Target, an IS110 family transposase from bacteria (possibly a single domain): MPMLAEQVDAVIGCDTHRDSHALEMTAPNGVPISQLEIRNDQHGFAEAVSWIAEHAPGPRFVVGLEGTRSYGVGLTRVLLAAGLMVVEVERPRRPARRRGKT

Starting design, a 76-residue minibinder: GEELEELVASLFPEAREELIEFVDGKSREVRRRAFKLYIRAFMAAAKAAERGESEEEIRRLAEEAFRRILEEFSRQ

Modelled complex:
């Protein structure tokens, strides 16, 4: 079963912020395909989907997205609705966590 | 609203899995073209849902688009 990253058509990374998101599409061999900055609103989400349609080399890819439940929640919902695979990416943090918070 | 968004979200994930299996092993050009048509179908359905069009219309848009994709690439 070929489940290697090299079996994908592209990888999309998304750096999310309160008012905007930065997307980068990269071929499996690491070559950049395209970049896009969008607003964090429905206009921006439509731009992202259109951009994917225009530039994606094929249907097998994953979107690595920060803050799928915070700043990136709106974009995440649209991408999942399109049937795209979204993987939540957490910024690296120190191993120490607060366990007592509720 | 959310009901129509849920409808779109129910139609396209299954279709994407079918698309991937269908184009598996085909040329890069076929995979690219099929995926572009798939995304355009999603955009049309999402716009219809955003405008509050009926559930029946949204299903029809999606079904017609997927049928066309399968027909276009069945010859490959």
């Amino acid at each position: 079963m070929p489940m290697l990253a090299e079996q994908v058509d592209a990888v999309i990374g998304c750096d999310t912020h309160r008012d905007s998101h930065a997307l980068e599409m990269t071929a499996p061999n690491g070559v950049p395909i395209s970049q896009l900055e969008i607003r964090n609103d429905q206009h921006g989400f439509a731009e992202a989907v259109s951009w994917i349609a225009e530039h994606a080399p094929g249907p097998r890819f994953v979107v690595g997205l920060e803050g799928t439940r915070s700043y990136g929640v709106g974009l995440t919902r649209v991408l999942l609705a399109a049937g795209l695979m979204v993987v939540e990416v957490e910024r690296p943090r120190r191993p120490a966590r607060r366990r007592g918070k509720t | 609203g959310e009901e129509l968004e849920e409808l779109v979200a129910s139609l396209f994930p299954e279709a994407r899995e079918e698309l991937i299996e269908f184009v598996d092993g085909k040329s890069r050009e076929v995979r690219r073209r099929a995926f572009k048509l798939y995304i355009r179908a999603f955009m049309a359905a999402a716009k219809a849902a955003e405008r509050g069009e009926s559930e029946e219309e949204i299903r029809r848009l999606a079904e017609e688009a997927f049928r066309r994709i399968l027909e276009e690439f069945s010859r490959q």

The site is largely nonpolar. It includes two helical stretches of the target, one bearing Val49, Ile52 and Ala53 and the other Leu80, Ala81 and Ala82. Beside them lie strand residue Phe61 and the loops around Pro59 and Gly83, with acidic Asp9 and Glu54 also within reach. The binder meets this surface with its first two helices. Every structure and binding effect here is a computer prediction, not a measurement.

Each design is compared with the reference, the best sequence so far, which is initially the starting design. Replacements are always in the binder.

## Design 1: Phe35Leu

Phe35Leu, in the second helix, is expected to reduce affinity. In the reference, the ring packs against target Ile52, Ala56, Gly58, Pro59, Phe61 and Leu84. With leucine, no pose is reliably predicted. The smaller side chain probably cannot cover this broad patch.

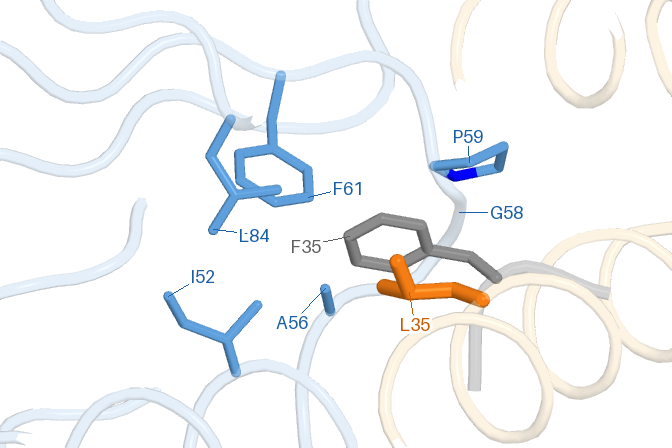
Phe35Leu beside target Ile52, Ala56, Gly58, Pro59, Phe61 and Leu84, with the old side chain gray, the new one orange and target residues blue. Here and below, any dashes link polar atoms that lie close in one sampled model; the text counts only contacts that most of the models share.

## Design 2: Ala9Val

With Ala9Val in the first helix, the design is inferior by the score. The alanine methyl rests on target Ala81, whereas the valine variant has no dependable pose. A branched side chain may be too bulky for so close an approach.

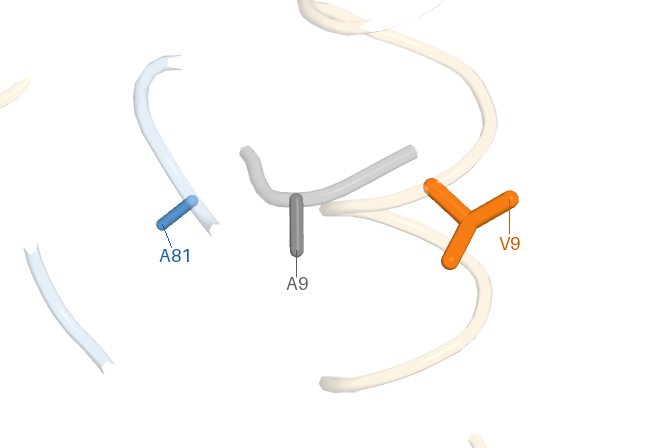
Ala9Val near target Ala81, with the variant laid onto the reference pose.

## Design 3: Tyr38Leu

Tyr38Leu is expected to reduce affinity sharply. This second-helix tyrosine hydrogen-bonds to the backbone of target Ala82. Leucine has no group that could do so, and the binder's placement becomes uncertain. The lost bond is a plausible cause, though the ring is removed along with it.

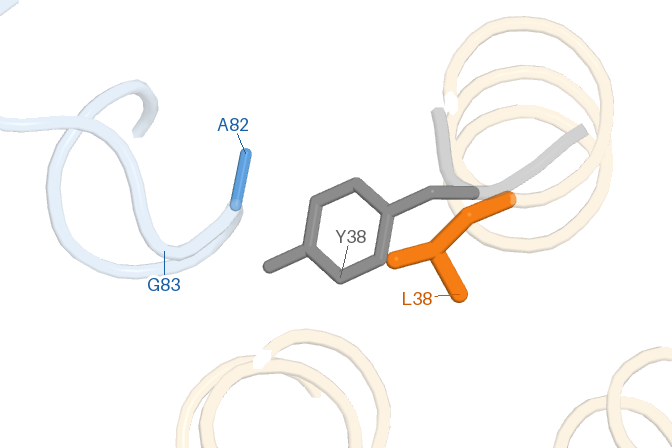
Tyr38Leu beside target Ala82 and Gly83.

## Design 4: Ala9Arg and Phe35Trp

Combining Ala9Arg with Phe35Trp gives a design that is inferior by the score. Both replacements enlarge a contact residue, one facing target Ala81 and the other the patch around Ile52 and Phe61. No trustworthy pose emerges. Crowding is possible at either position, and their effects cannot be separated.

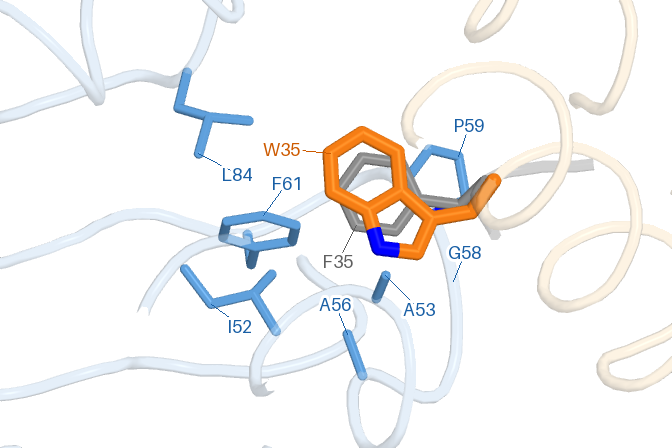
Phe35Trp among target Ile52, Ala53, Ala56, Gly58, Pro59, Phe61 and Leu84.

## Design 5: Phe42Ser

Phe42Ser is far inferior by the score. The second-helix phenylalanine spans target Val49, Ala81 and Ala82, linking the site's two helical stretches. Small, polar serine would presumably leave these nonpolar groups uncovered, and the model no longer settles on a pose.

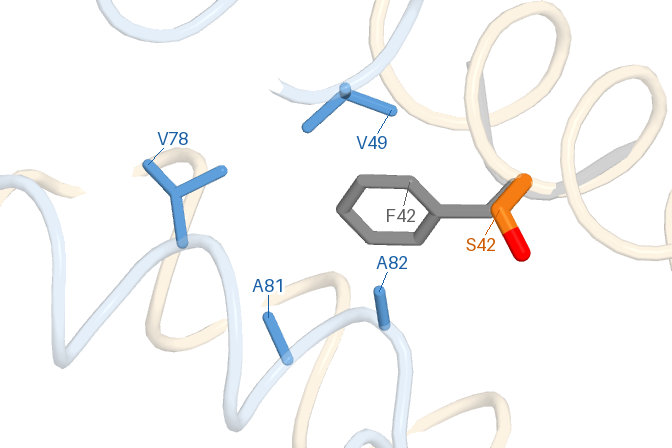
Phe42Ser near target Val49, Val78, Ala81 and Ala82, with the variant laid onto the reference pose.

## Design 6: Ile39Phe

The replacement Ile39Phe is expected to reduce affinity greatly. Isoleucine sits one helical turn from binder Phe35 and packs on target Val49 and Ala53. Phenylalanine keeps the position hydrophobic but yields no reliable complex, suggesting that a large, rigid ring does not fit here.

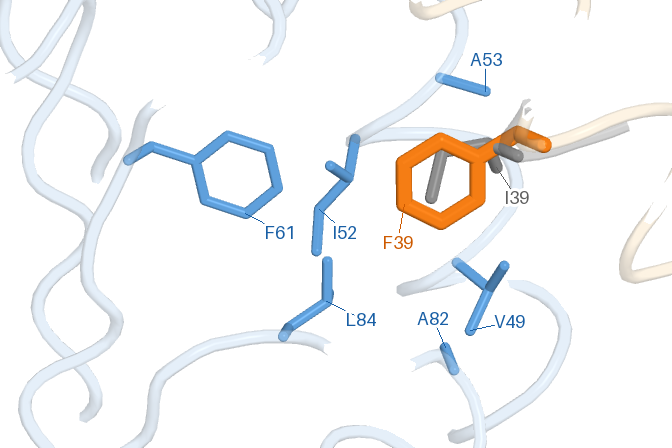
Ile39Phe among target Val49, Ile52, Ala53, Phe61, Ala82 and Leu84.

## Design 7: Ile39Val

Ile39Val is inferior by the score. Valine retains isoleucine's branching next to the backbone but is one carbon smaller, and its pose is uncertain. It may be too short to lie properly against target Val49 and Ala53.

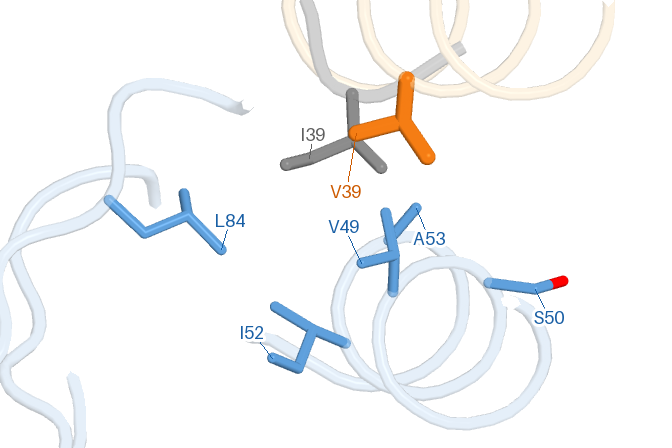
Ile39Val near target Val49, Ser50, Ile52, Ala53 and Leu84.

## Design 8: Ile39Leu

Ile39Leu is expected to enhance affinity, and this design becomes the reference. The side chain keeps its contact with target Ala53 and trades Val49 for Ile52. Elsewhere, binder Arg16 loses its hydrogen bond to the backbone of target Phe61 and its packing on Leu84.

Leucine has the same volume as isoleucine but branches farther out, and it generally suits helices better. Given the valine and phenylalanine results, this position appears to select for both size and shape.

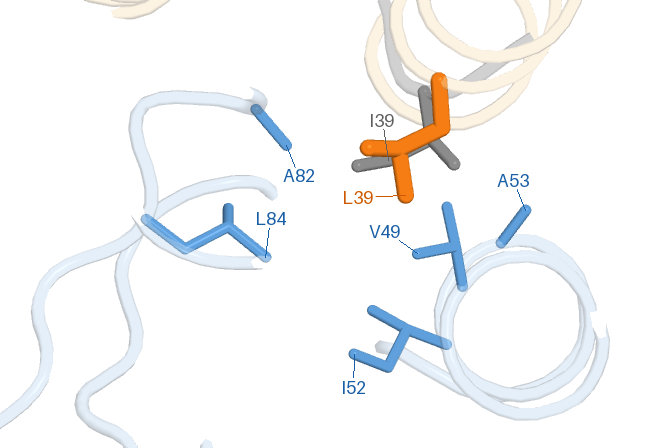
Ile39Leu among target Val49, Ile52, Ala53, Ala82 and Leu84.

## Design 9: Arg16Lys and Met43Leu

Together, Arg16Lys and Met43Leu are superior by the score, and both enter the reference. On the first helix, Arg16 hydrogen-bonds to the backbone of target Pro59 and Gly83. Lysine keeps only the Pro59 bond, but packs on Leu84 as well as Gly83. On the second helix, Leu43 retains methionine's contacts with target Val49 and Ser50 and adds Ala46.

Neighboring contacts shift too. Binder Leu39 picks up target Val49 and Pro13 reaches Ala81, while Ile20 leaves Arg60 and Val23 leaves Pro59. Binder Arg31 also comes near the like-charged target Arg60. Broader nonpolar packing may explain the gain, but neither replacement can be credited alone.

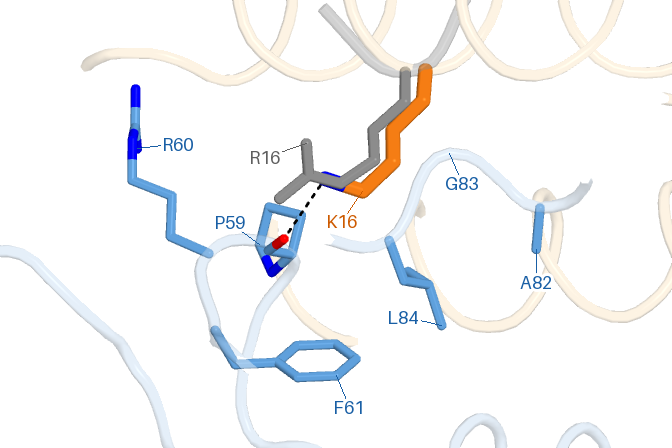
Arg16Lys near target Pro59, Arg60, Phe61, Ala82, Gly83 and Leu84.

## Design 10: Arg40Leu

Arg40Leu leaves the score about level, so the reference stands. In the reference, this second-helix arginine forms a salt bridge with target Glu54, whereas leucine makes no lasting target contact. Binder Arg31 also moves away from target Arg60. The bridge appears dispensable, perhaps because binder Lys36 pairs with the same glutamate.

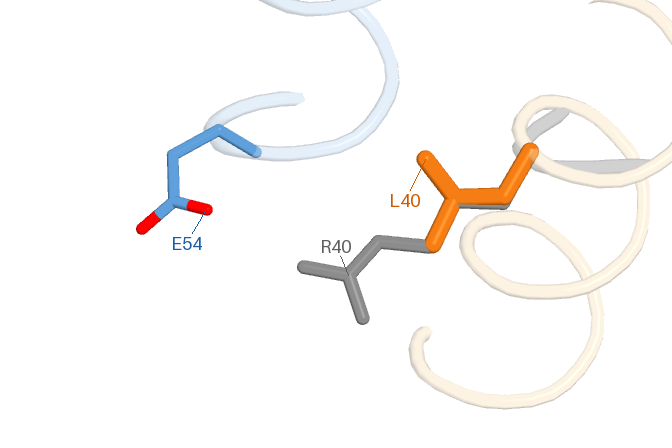
Arg40Leu beside target Glu54.

## Design 11: Pro13Gln

Pro13Gln, in the first helix, is expected to enhance affinity and is carried into the reference. Proline packs on target Ala81 and Gly83, while glutamine instead hydrogen-bonds to the backbone of Leu80. Binder Lys16 gains a backbone hydrogen bond to target Gly83 and packing on Pro59, giving up Leu84. Binder Arg31 no longer sits close to target Arg60.

Carbonyls at the end of a helix often lack partners, so a side-chain amide plausibly suits Leu80. Removing proline may also relax the binder's own helix.

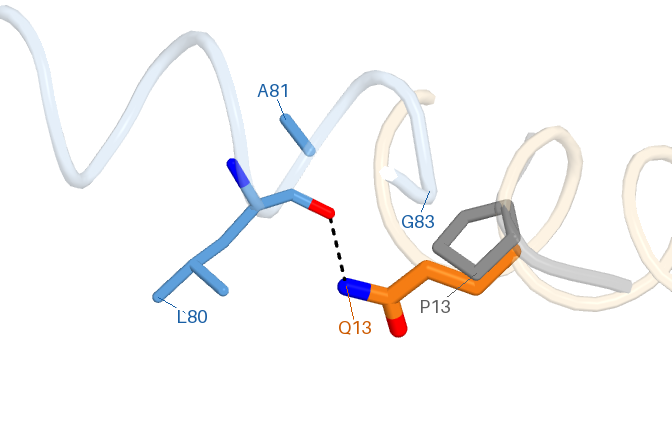
Pro13Gln near target Leu80, Ala81 and Gly83.

## Design 12: Ile20Val and Arg40Tyr

Pairing Ile20Val with Arg40Tyr is expected to leave affinity essentially unchanged, and neither is kept. On the first helix, valine preserves isoleucine's contact with target Pro59 but loses Arg60. Tyr40 exchanges the salt bridge for a hydrogen bond to target Glu54, plus packing on Ala53 and Glu54. These new contacts bring the pair no net advantage.

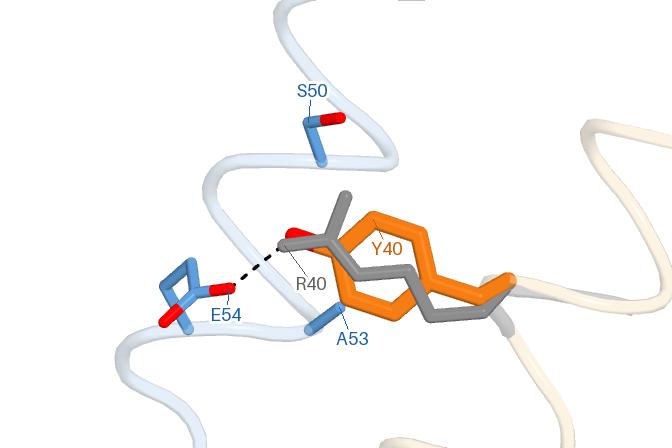
Arg40Tyr near target Ser50, Ala53 and Glu54.

## Design 13: Phe12Asn and Phe42Asn

The design carrying Phe12Asn and Phe42Asn is far inferior by the score. In the reference, Phe12 only grazes target Ala81 and Ala82, whereas Phe42 packs on both, and on Val49 and Val78. With two small amides in place of the rings, no convincing pose is found. The result resembles Phe42Ser, although a contribution from position 12 cannot be excluded.

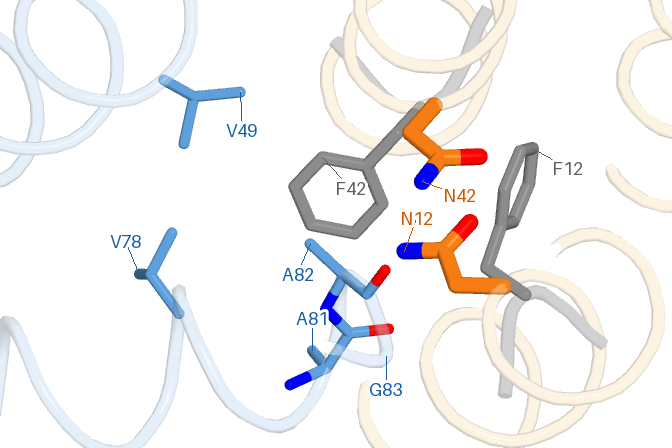
Phe42Asn and Phe12Asn near target Val49, Val78, Ala81, Ala82 and Gly83, with the variant laid onto the reference pose.

## Design 14: Gln13Leu and Lys36Phe

Gln13Leu with Lys36Phe is expected to reduce affinity substantially. Leu13 cannot make glutamine's hydrogen bond to target Leu80 and only brushes Gly83. Phe36 still packs on target Ala53 but lacks lysine's salt bridge to Glu54, and the bridge from binder Arg40 disappears too. Glu54 thus loses both charged partners. Either that or the missing Leu80 bond could account for the decline, as could both.

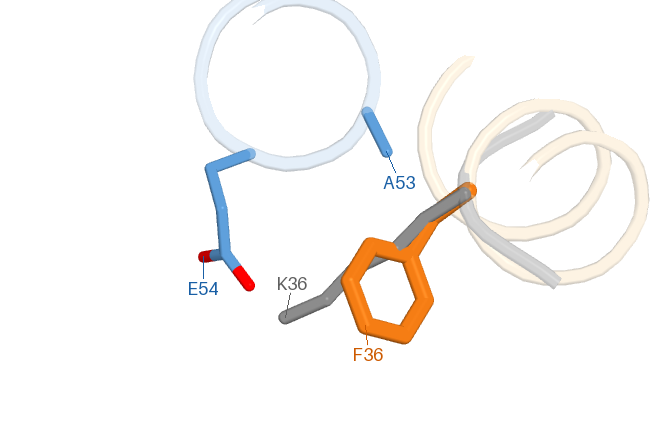
Lys36Phe beside target Ala53 and Glu54.

## Design 15: Tyr38Gln and Phe42Lys

With Tyr38Gln and Phe42Lys, the design is markedly inferior by the score, and its pose cannot be trusted. Glutamine can donate a hydrogen bond, but may not reach the target Ala82 backbone as tyrosine does. Lysine would bring a charge to the nonpolar surface of target Val49, Val78, Ala81 and Ala82. Earlier single replacements showed both positions to be sensitive, so either could be responsible.

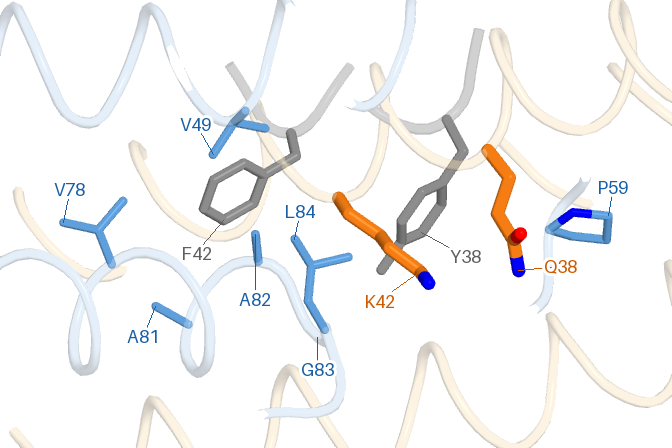
Phe42Lys and Tyr38Gln near target Val49, Pro59, Val78, Ala81, Ala82, Gly83 and Leu84.

## Design 16: Ile20Trp

A large reduction in affinity is expected from Ile20Trp. Isoleucine packs on target Pro59 and Arg60, but tryptophan touches only Pro59, and binder Lys16 loses both its hydrogen bond and its packing there. The salt bridge to target Asp9 passes from binder Arg31 to Arg28, while Arg31 and Arg32 gain contacts with target Pro59 and Gly58, respectively. The bulky ring seems to shift the binder along this loop at the expense of Lys16.

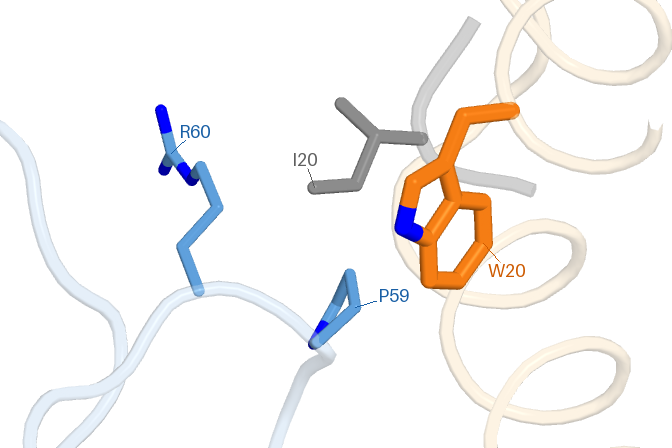
Ile20Trp beside target Pro59 and Arg60.

## Design 17: Val23Tyr

Val23Tyr, late in the first helix, is far inferior by the score. Valine makes only glancing contact with target Pro59. Tyrosine packs against it, and binder Tyr38 adds packing on target Ala82, but Lys16 again loses its hydrogen bond and packing at Pro59. As with Ile20Trp, a large aromatic beside this loop appears to displace a more valuable interaction.

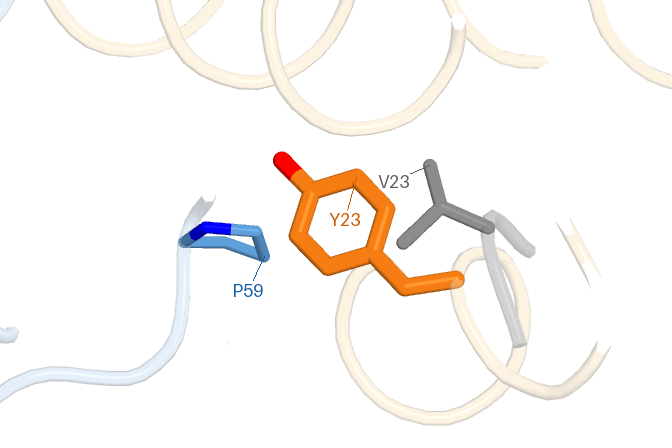
Val23Tyr beside target Pro59.

## Design 18: Ile20Val

On its own, Ile20Val is expected to make little difference to affinity, and the reference keeps isoleucine. Here valine touches both target Pro59 and Arg60, and binder Val23 also packs on Pro59. Position 20 seems to accept either compact aliphatic residue. This also suggests that Arg40Tyr was roughly neutral in design 12.

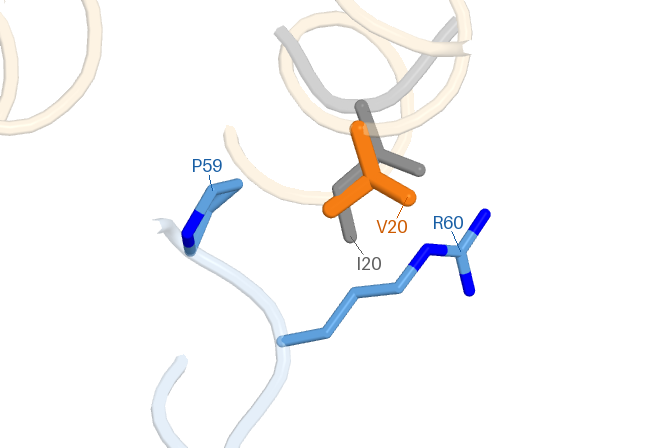
Ile20Val beside target Pro59 and Arg60.

## Design 19: Asp24Glu

Asp24Glu is comparable to the reference by the score and is not adopted. The position lies in the loop between the binder's first two helices, where neither residue makes a persistent target contact. The charge is also conserved, so little changes at the interface.

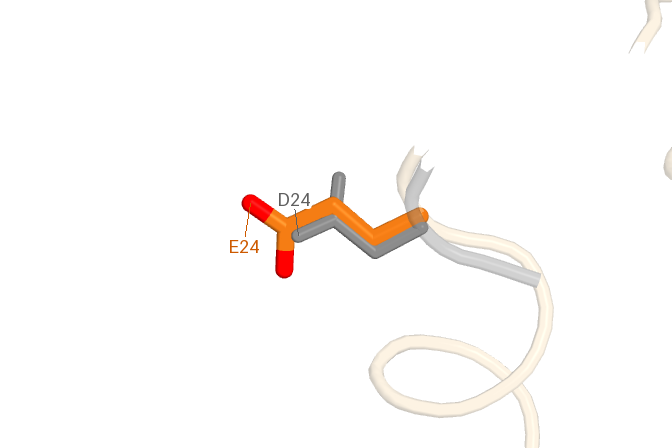
Asp24Glu, with no target residue close enough to be drawn.

## The resulting binder

Design 11 is the best overall, combining Pro13Gln, Arg16Lys, Ile39Leu and Met43Leu. It is far superior to the starting design by the score, and its interface is predicted with confidence.

Its sequence: GEELEELVASLFQEAKEELIEFVDGKSREVRRRAFKLYLRAFLAAAKAAERGESEEEIRRLAEEAFRRILEEFSRQ

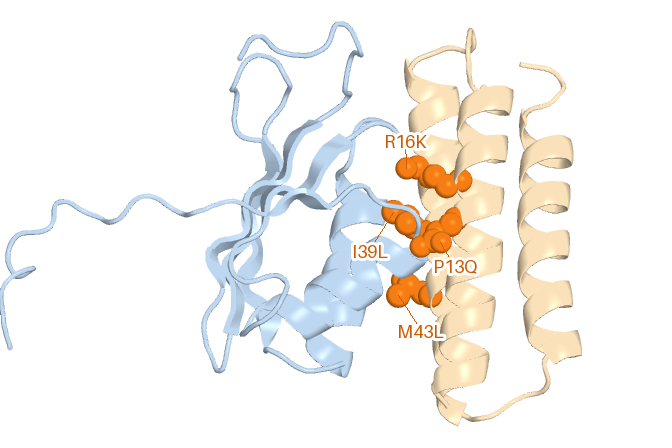
The final complex, with the target pale blue, the binder pale orange and side chains that differ from the start shown as orange spheres.

## What this target wants

The predictions favor a closely fitted hydrophobic face on the binder's second helix. Phe35 covers the target patch around Ile52, Pro59 and Phe61, and Phe42 spans Val49, Val78, Ala81 and Ala82. Between these rings, position 39 does best with leucine, ahead of isoleucine, valine and phenylalanine. Leu43 extends the face to target Ala46, although it was tested only together with Lys16.

Around this core, the favored polar side chains reach the target's backbone: Gln13 to Leu80, Lys16 to Pro59 and Gly83, and Tyr38 to Ala82. Binder Arg31 pairs with target Asp9, and Lys36 and Arg40 with Glu54. Position 40 tolerates uncharged residues, but keeping one positive partner for Glu54 seems prudent.

The predictions argue against shrinking the rings at binder positions 35 and 38, making position 42 polar, or enlarging Ala9. They also disfavor large aromatics at positions 20 and 23, where compact aliphatic side chains appear to let Lys16 keep its hold on target Pro59.